Side-chain choices for a minibinder against an MpsC domain

How does a small protein hold on to a mostly helical surface where oily and aromatic side chains lie among amides and charges? It has to cover the nonpolar parts without crowding them or leaving polar groups stranded away from water. Our target is the Na+-translocating membrane potential-generating system MpsC domain-containing protein from Cyanobacteriota, and our binder is a 94-residue minibinder. Every structure and binding effect described here is computed rather than measured.

The target sequence: MNYPTEKKSNPTRSQIERTIIHRIQAIYYDNLGQRPGKIICQFFDEKLAIFIEDFIIPAEQFLLNNERQEFAKEFRSQLDAAIKPLLQKIIADVTGVEVVAMLSDSDLNKKIAGFIAVLSDTPEVRDPESIPKVKKEKLGDAGNDKQ

The starting binder: PPDGELTEEEKKIDEESKKMIALLHIMSDVLIEMLEELNAYSEEVQEMVARDRREIAELYDAGRYNEAKFAGARFNDKLFDALQEAQAAIAAAN

This is the structural model for those sequences.
């Protein structure tokens, strides 16, 4: 008889969010030698919001402070474009669901970057009701945080 | 590379690494330009630039792209440190 060594089930929403955060930290460290100050990762419907704080490379900050703002902004734009495919791969690997679109933007002065991934489906988790849902209508419809 | 074959995933990772190495190189060029503008591109800094760029190129040519990325990031940190020192020296002279 072939019993699994443990009861395999889908991860919880929190578990996949934490796994994604750890993988993002590794991307920044392995590629840029950077350790971002804070990463927030949250699913809602078939979307994933990623917010990264204190990710600025010291040289970028220097350029901002020394009249090279347009170069710093263009550099960040191209760097974020190179990071997008890495994030898409992480999300697909962890969730098992394809990323169909990803948007990003950064504010170097406020030291925040944002990525929004749109998935082909909601991730399969043990606790699907924990994933916030977009509100549909009044009365009789589930709220965005009730399903 | 082992066995001379790469998976499609490994090829994609290598291509993204090459893009990042190129971006880091563009940053290095700008930082060096700024050192020149400050008259701080000394022989000591020039020797460091030659050494670090040679290391990055050797890693890149050997297909060791993750190491080349890390070396490129460290090189830019050294250039930034030199710029900070140059600015501090200028401020102290005033």
């Amino acid at each position: 008889m072939n019993y699994p060594t443990e009861k395999k089930s889908n991860p919880t929403r929190s578990q996949i969010e934490r796994t994604i955060i750890h993988r993002i930290q590794a991307i920044y460290y392995d590629n840029l030698g950077q350790r971002p100050g804070k990463i927030i990762c949250q699913f809602f419907d078939e979307k994933l919001a990623i917010f990264i704080e204190d990710f600025i490379i010291p040289a970028e900050q220097f350029l901002l402070n020394n009249e090279r703002q347009e170069f710093a902004k263009e550099f960040r734009s191209q760097l974020d474009a190179a990071i997008k495919p890495l994030l898409q791969k992480i999300i697909a690997d962890v969730t098992g669901v394809e990323v169909v679109a990803m948007l990003s933007d950064s504010d170097l002065n406020k030291k925040i970057a944002g990525f929004i991934a749109v998935l082909s489906d909601t991730p399969e988790v043990r606790d699907p009701e924990s994933i916030p849902k977009v509100k549909k209508e009044k009365l009789g419809d589930a709220g965005n945080d009730k399903q | 590379p082992p066995d001379g074959e790469l998976t499609e995933e490994e090829k994609k990772i290598d291509e993204e690494s090459k893009k990042m190495i190129a971006l880091l190189h563009i940053m290095s060029d700008v930082l060096i330009e700024m050192l020149e503008e400050l008259n701080a591109y000394s022989e000591e800094v020039q020797e460091m630039v030659a050494r670090d760029r040679r290391e990055i190129a050797e890693l890149y040519d050997a297909g060791r792209y993750n190491e080349a990325k890390f070396a490129g990031a460290r090189f830019n940190d050294k250039l930034f440190d030199a710029l900070q020192e140059a600015q501090a020296a200028i401020a102290a002279a005033n």

Each candidate is made from, and compared with, the current lead, which at first is the starting binder.

Versus the current lead, A73Y is predicted to bind far worse. Ala73, in the binder's third helix, rests against the target's Leu32. Tyrosine touches target Asn31 and Leu32 and hydrogen-bonds to their backbone, but binder Glu16 loses target Pro85. Perhaps the large ring makes its new bonds at the expense of the wider fit.

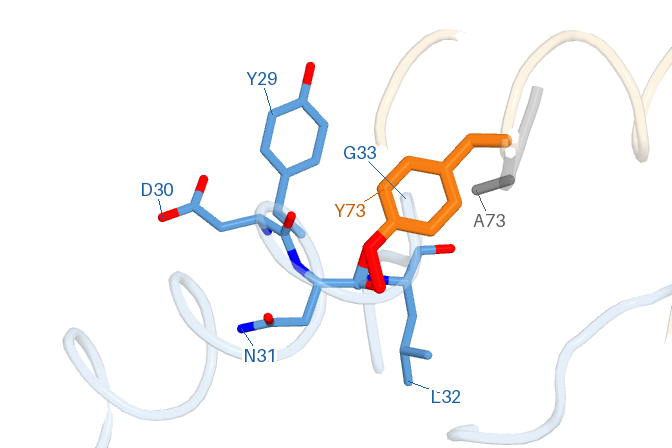
A73Y beside target Asn31 and Leu32, with the old side chain in gray, the new one in orange and target residues in blue. Throughout, dashed lines are the polar contacts of just the one model drawn; some don't hold up in repeat predictions, and the text doesn't count them.

For M27A, the prediction is a large impairment. Met27, in the binder's first helix, lies among target Ala59, Leu63, Phe71 and Phe75. Alanine only grazes this area, and the binder's neighboring contacts rearrange. The likely cost is a hydrophobic space left unfilled.

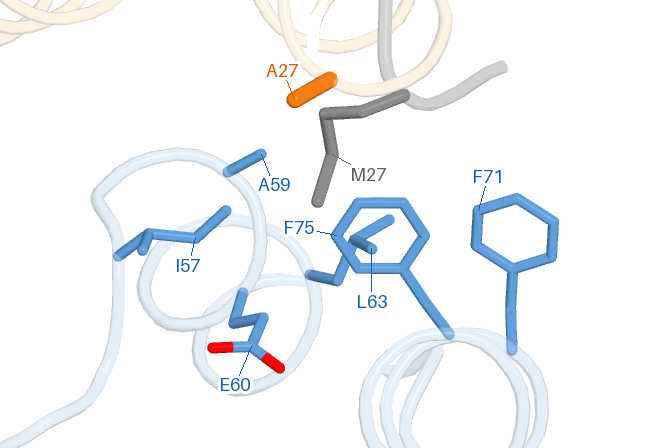
M27A among target Ala59, Leu63, Phe71 and Phe75.

Applied to this binder, E16Y/E33L is predicted to be strongly detrimental. In the first helix, Tyr16 trades target Pro85 for Asn31, Ala82 and Leu86, while Leu33 gives up a salt bridge to target Arg68 and finds no lasting partner. Binder Met20 and Ala73 also lose contacts. We cannot divide the blame between the changes.

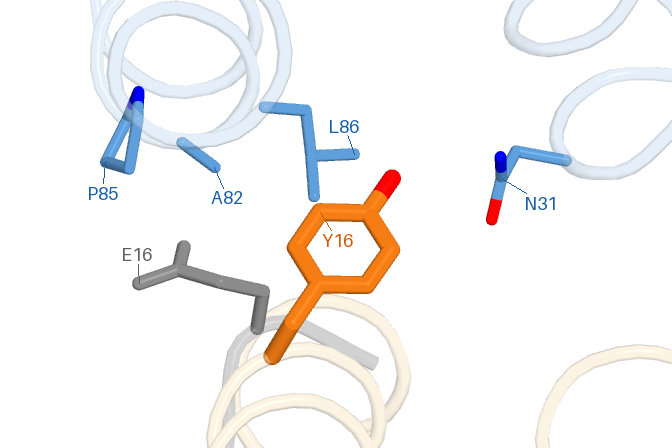
E16Y with target Asn31, Ala82, Pro85 and Leu86.

The E16W/E37R variant's modelled grip is far looser than before. The original glutamates meet target Pro85 and Arg68, respectively, but the variant cannot be placed reliably, so its contacts are unknown. Tryptophan may be too bulky, or the new arginine may repel target Arg68.

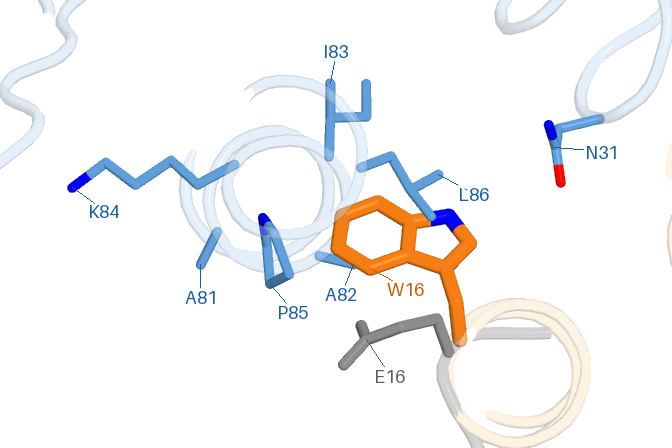
E16W, laid onto the earlier design's pose, near target Asn31, Ala82, Pro85 and Leu86.

Carrying L23N, the binder is greatly impaired in predicted binding. Leu23, in the first helix, sits against target Gln78 and Leu79. The asparagine variant has no trustworthy bound arrangement, but a shorter, polar amide is plausibly a poor substitute for leucine's nonpolar surface.

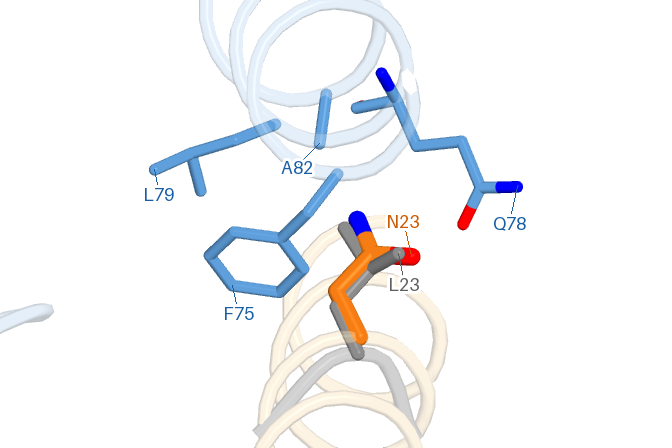
L23N near target Phe75, Gln78, Leu79 and Ala82.

With K69E, computed affinity worsens. Lys69, in the third helix, both touches target Asn31 and hydrogen-bonds to it. Glutamate keeps the touch and loses the bond, which suggests that this position benefits from a long hydrogen-bond donor.

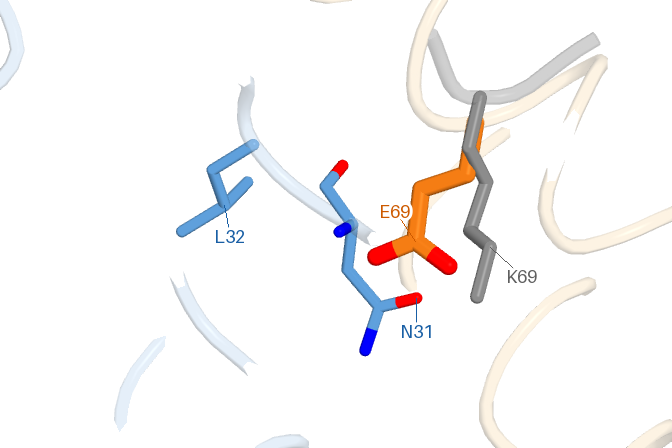
K69E beside target Asn31 and Leu32.

Against the current lead, still the starting binder, I26K is predicted to bind better. Both side chains at this first-helix position lean on target Phe71. Nearby, binder Met27 gains target Glu60, and binder Leu31 gains target Leu63. Lysine may cover the ring with its carbon chain while keeping its charge in water. This candidate becomes the current lead.

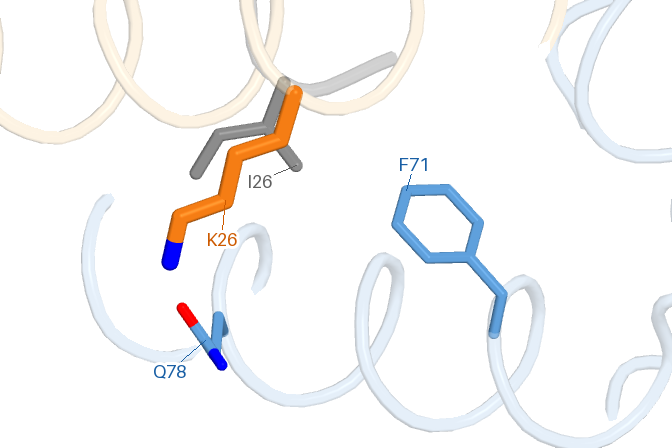
I26K with target Phe71 and Gln78.

For E37W/F70S, a large impairment is expected. Trp37 forfeits the salt bridge to target Arg68 and makes no stable contact. In the third helix, Phe70 covers target Tyr29, Asp30 and Gly33, whereas serine offers only a hydrogen bond to the Asp30 backbone. Either loss could matter.

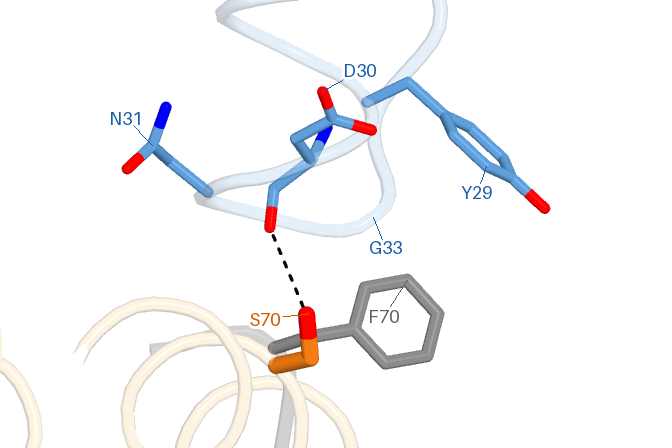
F70S near target Tyr29, Asp30, Asn31 and Gly33.

The change E16F is predicted to benefit binding. Where glutamate touches target Pro85, phenylalanine settles among target Asn31, Leu32, Ala82, Ile83 and Leu86. Binder Lys12 and Lys19 pick up target Lys89 and Ala82, respectively, although binder Glu9 loses its salt bridge to Lys89. Burying a ring in this largely nonpolar patch apparently outweighs that loss. Phe16 joins Lys26 in the current lead.

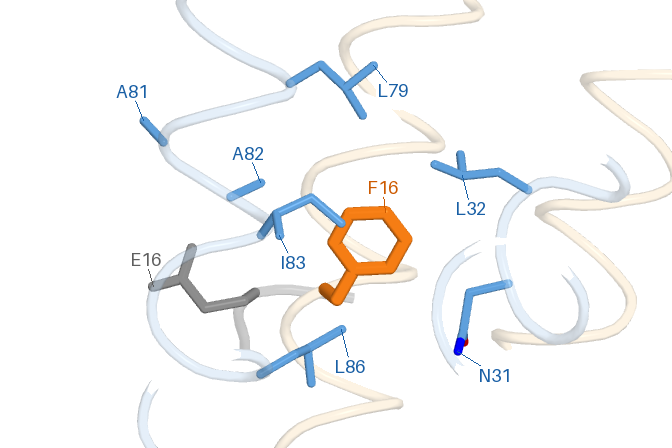
E16F among target Asn31, Leu32, Ala82, Ile83 and Leu86.

The M20E variant's predicted grip is about as tight as before. Met20, in the first helix, contacts target Leu32 and Leu79, while glutamate merely brushes Asn31 and Leu32. Binder Lys69 also loses its bond to the target's Asn31 backbone. The contacts do not explain this tolerance, and the current lead keeps methionine.

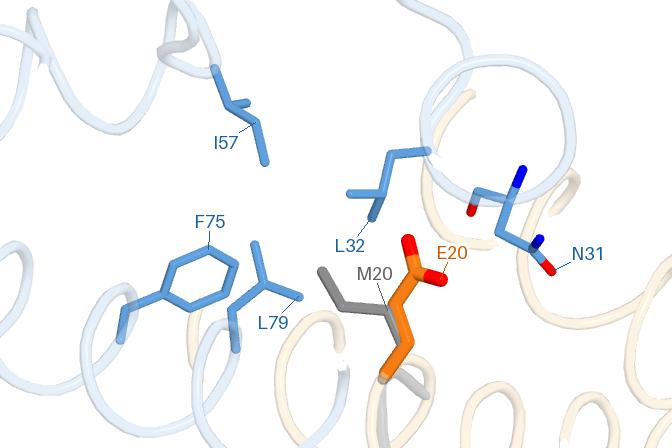
M20E near target Asn31, Leu32 and Leu79.

Carrying F16Y, the binder is impaired in modelled binding. Tyrosine keeps target Ala82 but leaves Asn31, Leu32, Ile83 and Leu86 for Pro85, and binder Lys12 and Lys19 lose their contacts. The added hydroxyl may be awkward to bury. Tyrosine does reach part of this patch in E16Y/E33L, so it seems to fit less fully than phenylalanine without being shut out.

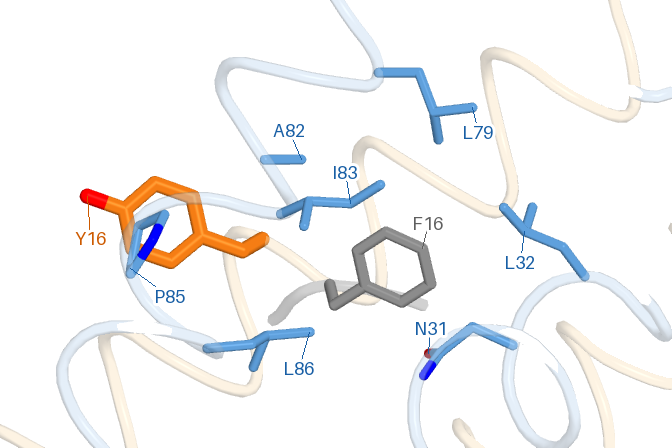
F16Y with target Leu32, Ala82, Ile83, Pro85 and Leu86.

With N39G, predicted affinity is essentially maintained. Neither asparagine nor glycine in this binder loop stays in contact with the target, which probably explains the indifference. The change is not carried forward.

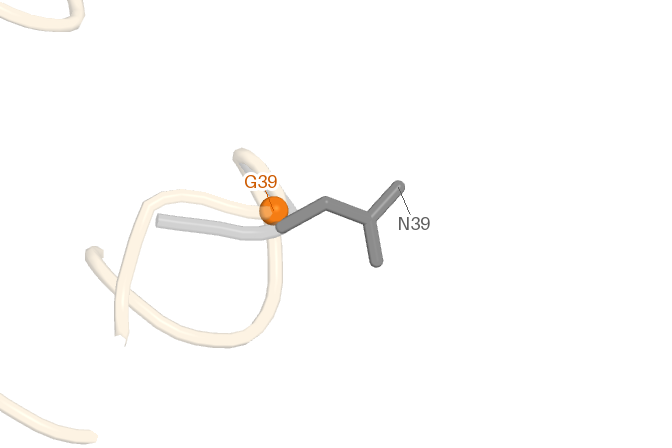
N39G, with no target residue close enough to be drawn.

Versus the current lead, M27I is computed to bind far worse. Isoleucine retains target Ala59, Phe71 and Phe75 but misses Leu63, and binder Lys26 and Phe70 lose contacts as well. Taken with the alanine result, this suggests that being nonpolar is insufficient here, and that methionine's length and unbranched flexibility matter.

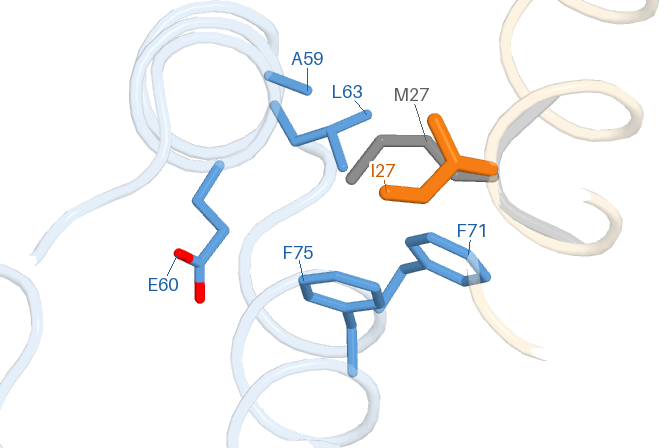
M27I among target Ala59, Leu63, Phe71 and Phe75.

For A73L/F80V, the prediction is an improvement. Ala73 has no persistent target contact in the current lead, whereas leucine reaches target Leu32 and Ile57. Farther along the third helix, Val80 keeps phenylalanine's contacts with target Ala59 and Phe62 but releases Pro58. Binder Leu24, Met27 and Leu31 each gain contact. Leucine may fit where tyrosine is too large, and valine may let the helices settle, but neither change is tested alone. Both enter the current lead.

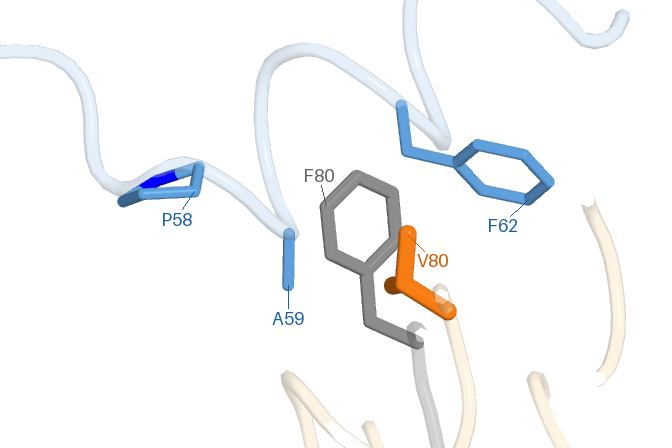
F80V beside target Pro58, Ala59 and Phe62.

Applied to this binder, E37V/L83M is predicted to be roughly neutral. Val37 drops the salt bridge to target Arg68, while Met83, in the third helix, meets target Phe62 just as leucine does. The bridge therefore looks dispensable, unless methionine compensates for it. The current lead stands.

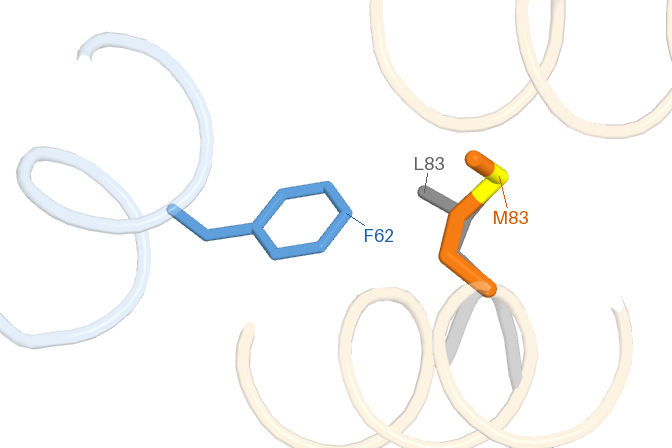
L83M beside target Phe62.

The N66S/Q87M variant's expected grip is neither clearly tighter nor looser. In the third helix, the binder's Asn66 only skims target Asp30 and Asn31, and serine has no regular partner. Met87 preserves glutamine's contact with target Phe62 but loses its hydrogen bond to the target's own Asn66. These polar contacts seem to contribute little, and neither change is kept.

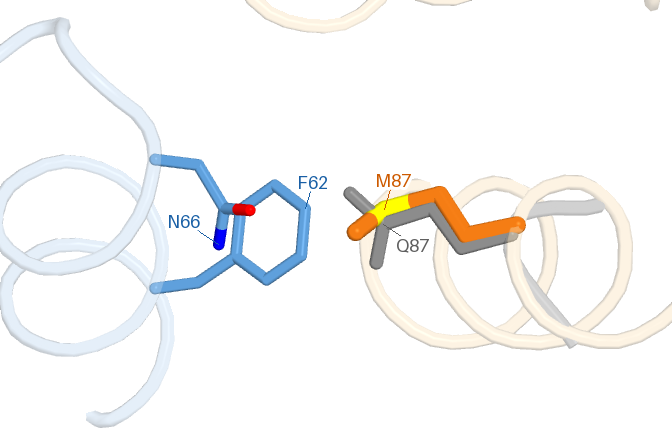
Q87M with target Phe62 and Asn66.

The best design of the series carries E16F/I26K/A73L/F80V. It is predicted to bind far better than the starting binder, and its interface is modelled with confidence.

Its sequence: PPDGELTEEEKKIDEFSKKMIALLHKMSDVLIEMLEELNAYSEEVQEMVARDRREIAELYDAGRYNEAKFAGLRFNDKLVDALQEAQAAIAAAN

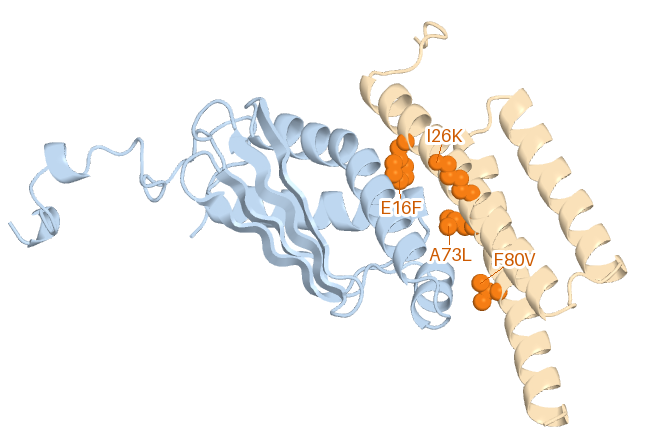
The whole final complex, with the target in pale blue, the binder in pale orange and the side chains of E16F/I26K/A73L/F80V as orange spheres.

So what does this target want? On the binder's first helix, the predictions favor phenylalanine at 16 for the patch around target Leu32, Ile83 and Leu86, leucine at 23 beside target Phe75 and Gln78, lysine at 26 against target Phe71, and methionine at 27 reaching to target Leu63. On the third helix, they favor a donor such as Lys69 for target Asn31, and the pairing of Leu73, against target Leu32 and Ile57, with Val80, against target Ala59 and Phe62. Binder Phe70 is probably worth keeping, though it is never changed alone.

The predictions argue against shortening or branching binder residue 27, putting a small polar side chain at 23, reversing the charge at 69, or placing tyrosine at 16 or 73. They are more forgiving at 20 and 39 and, in the pairs E37V/L83M and N66S/Q87M, at those positions too. Above all, they favor nonpolar side chains whose size and shape match the space the target offers.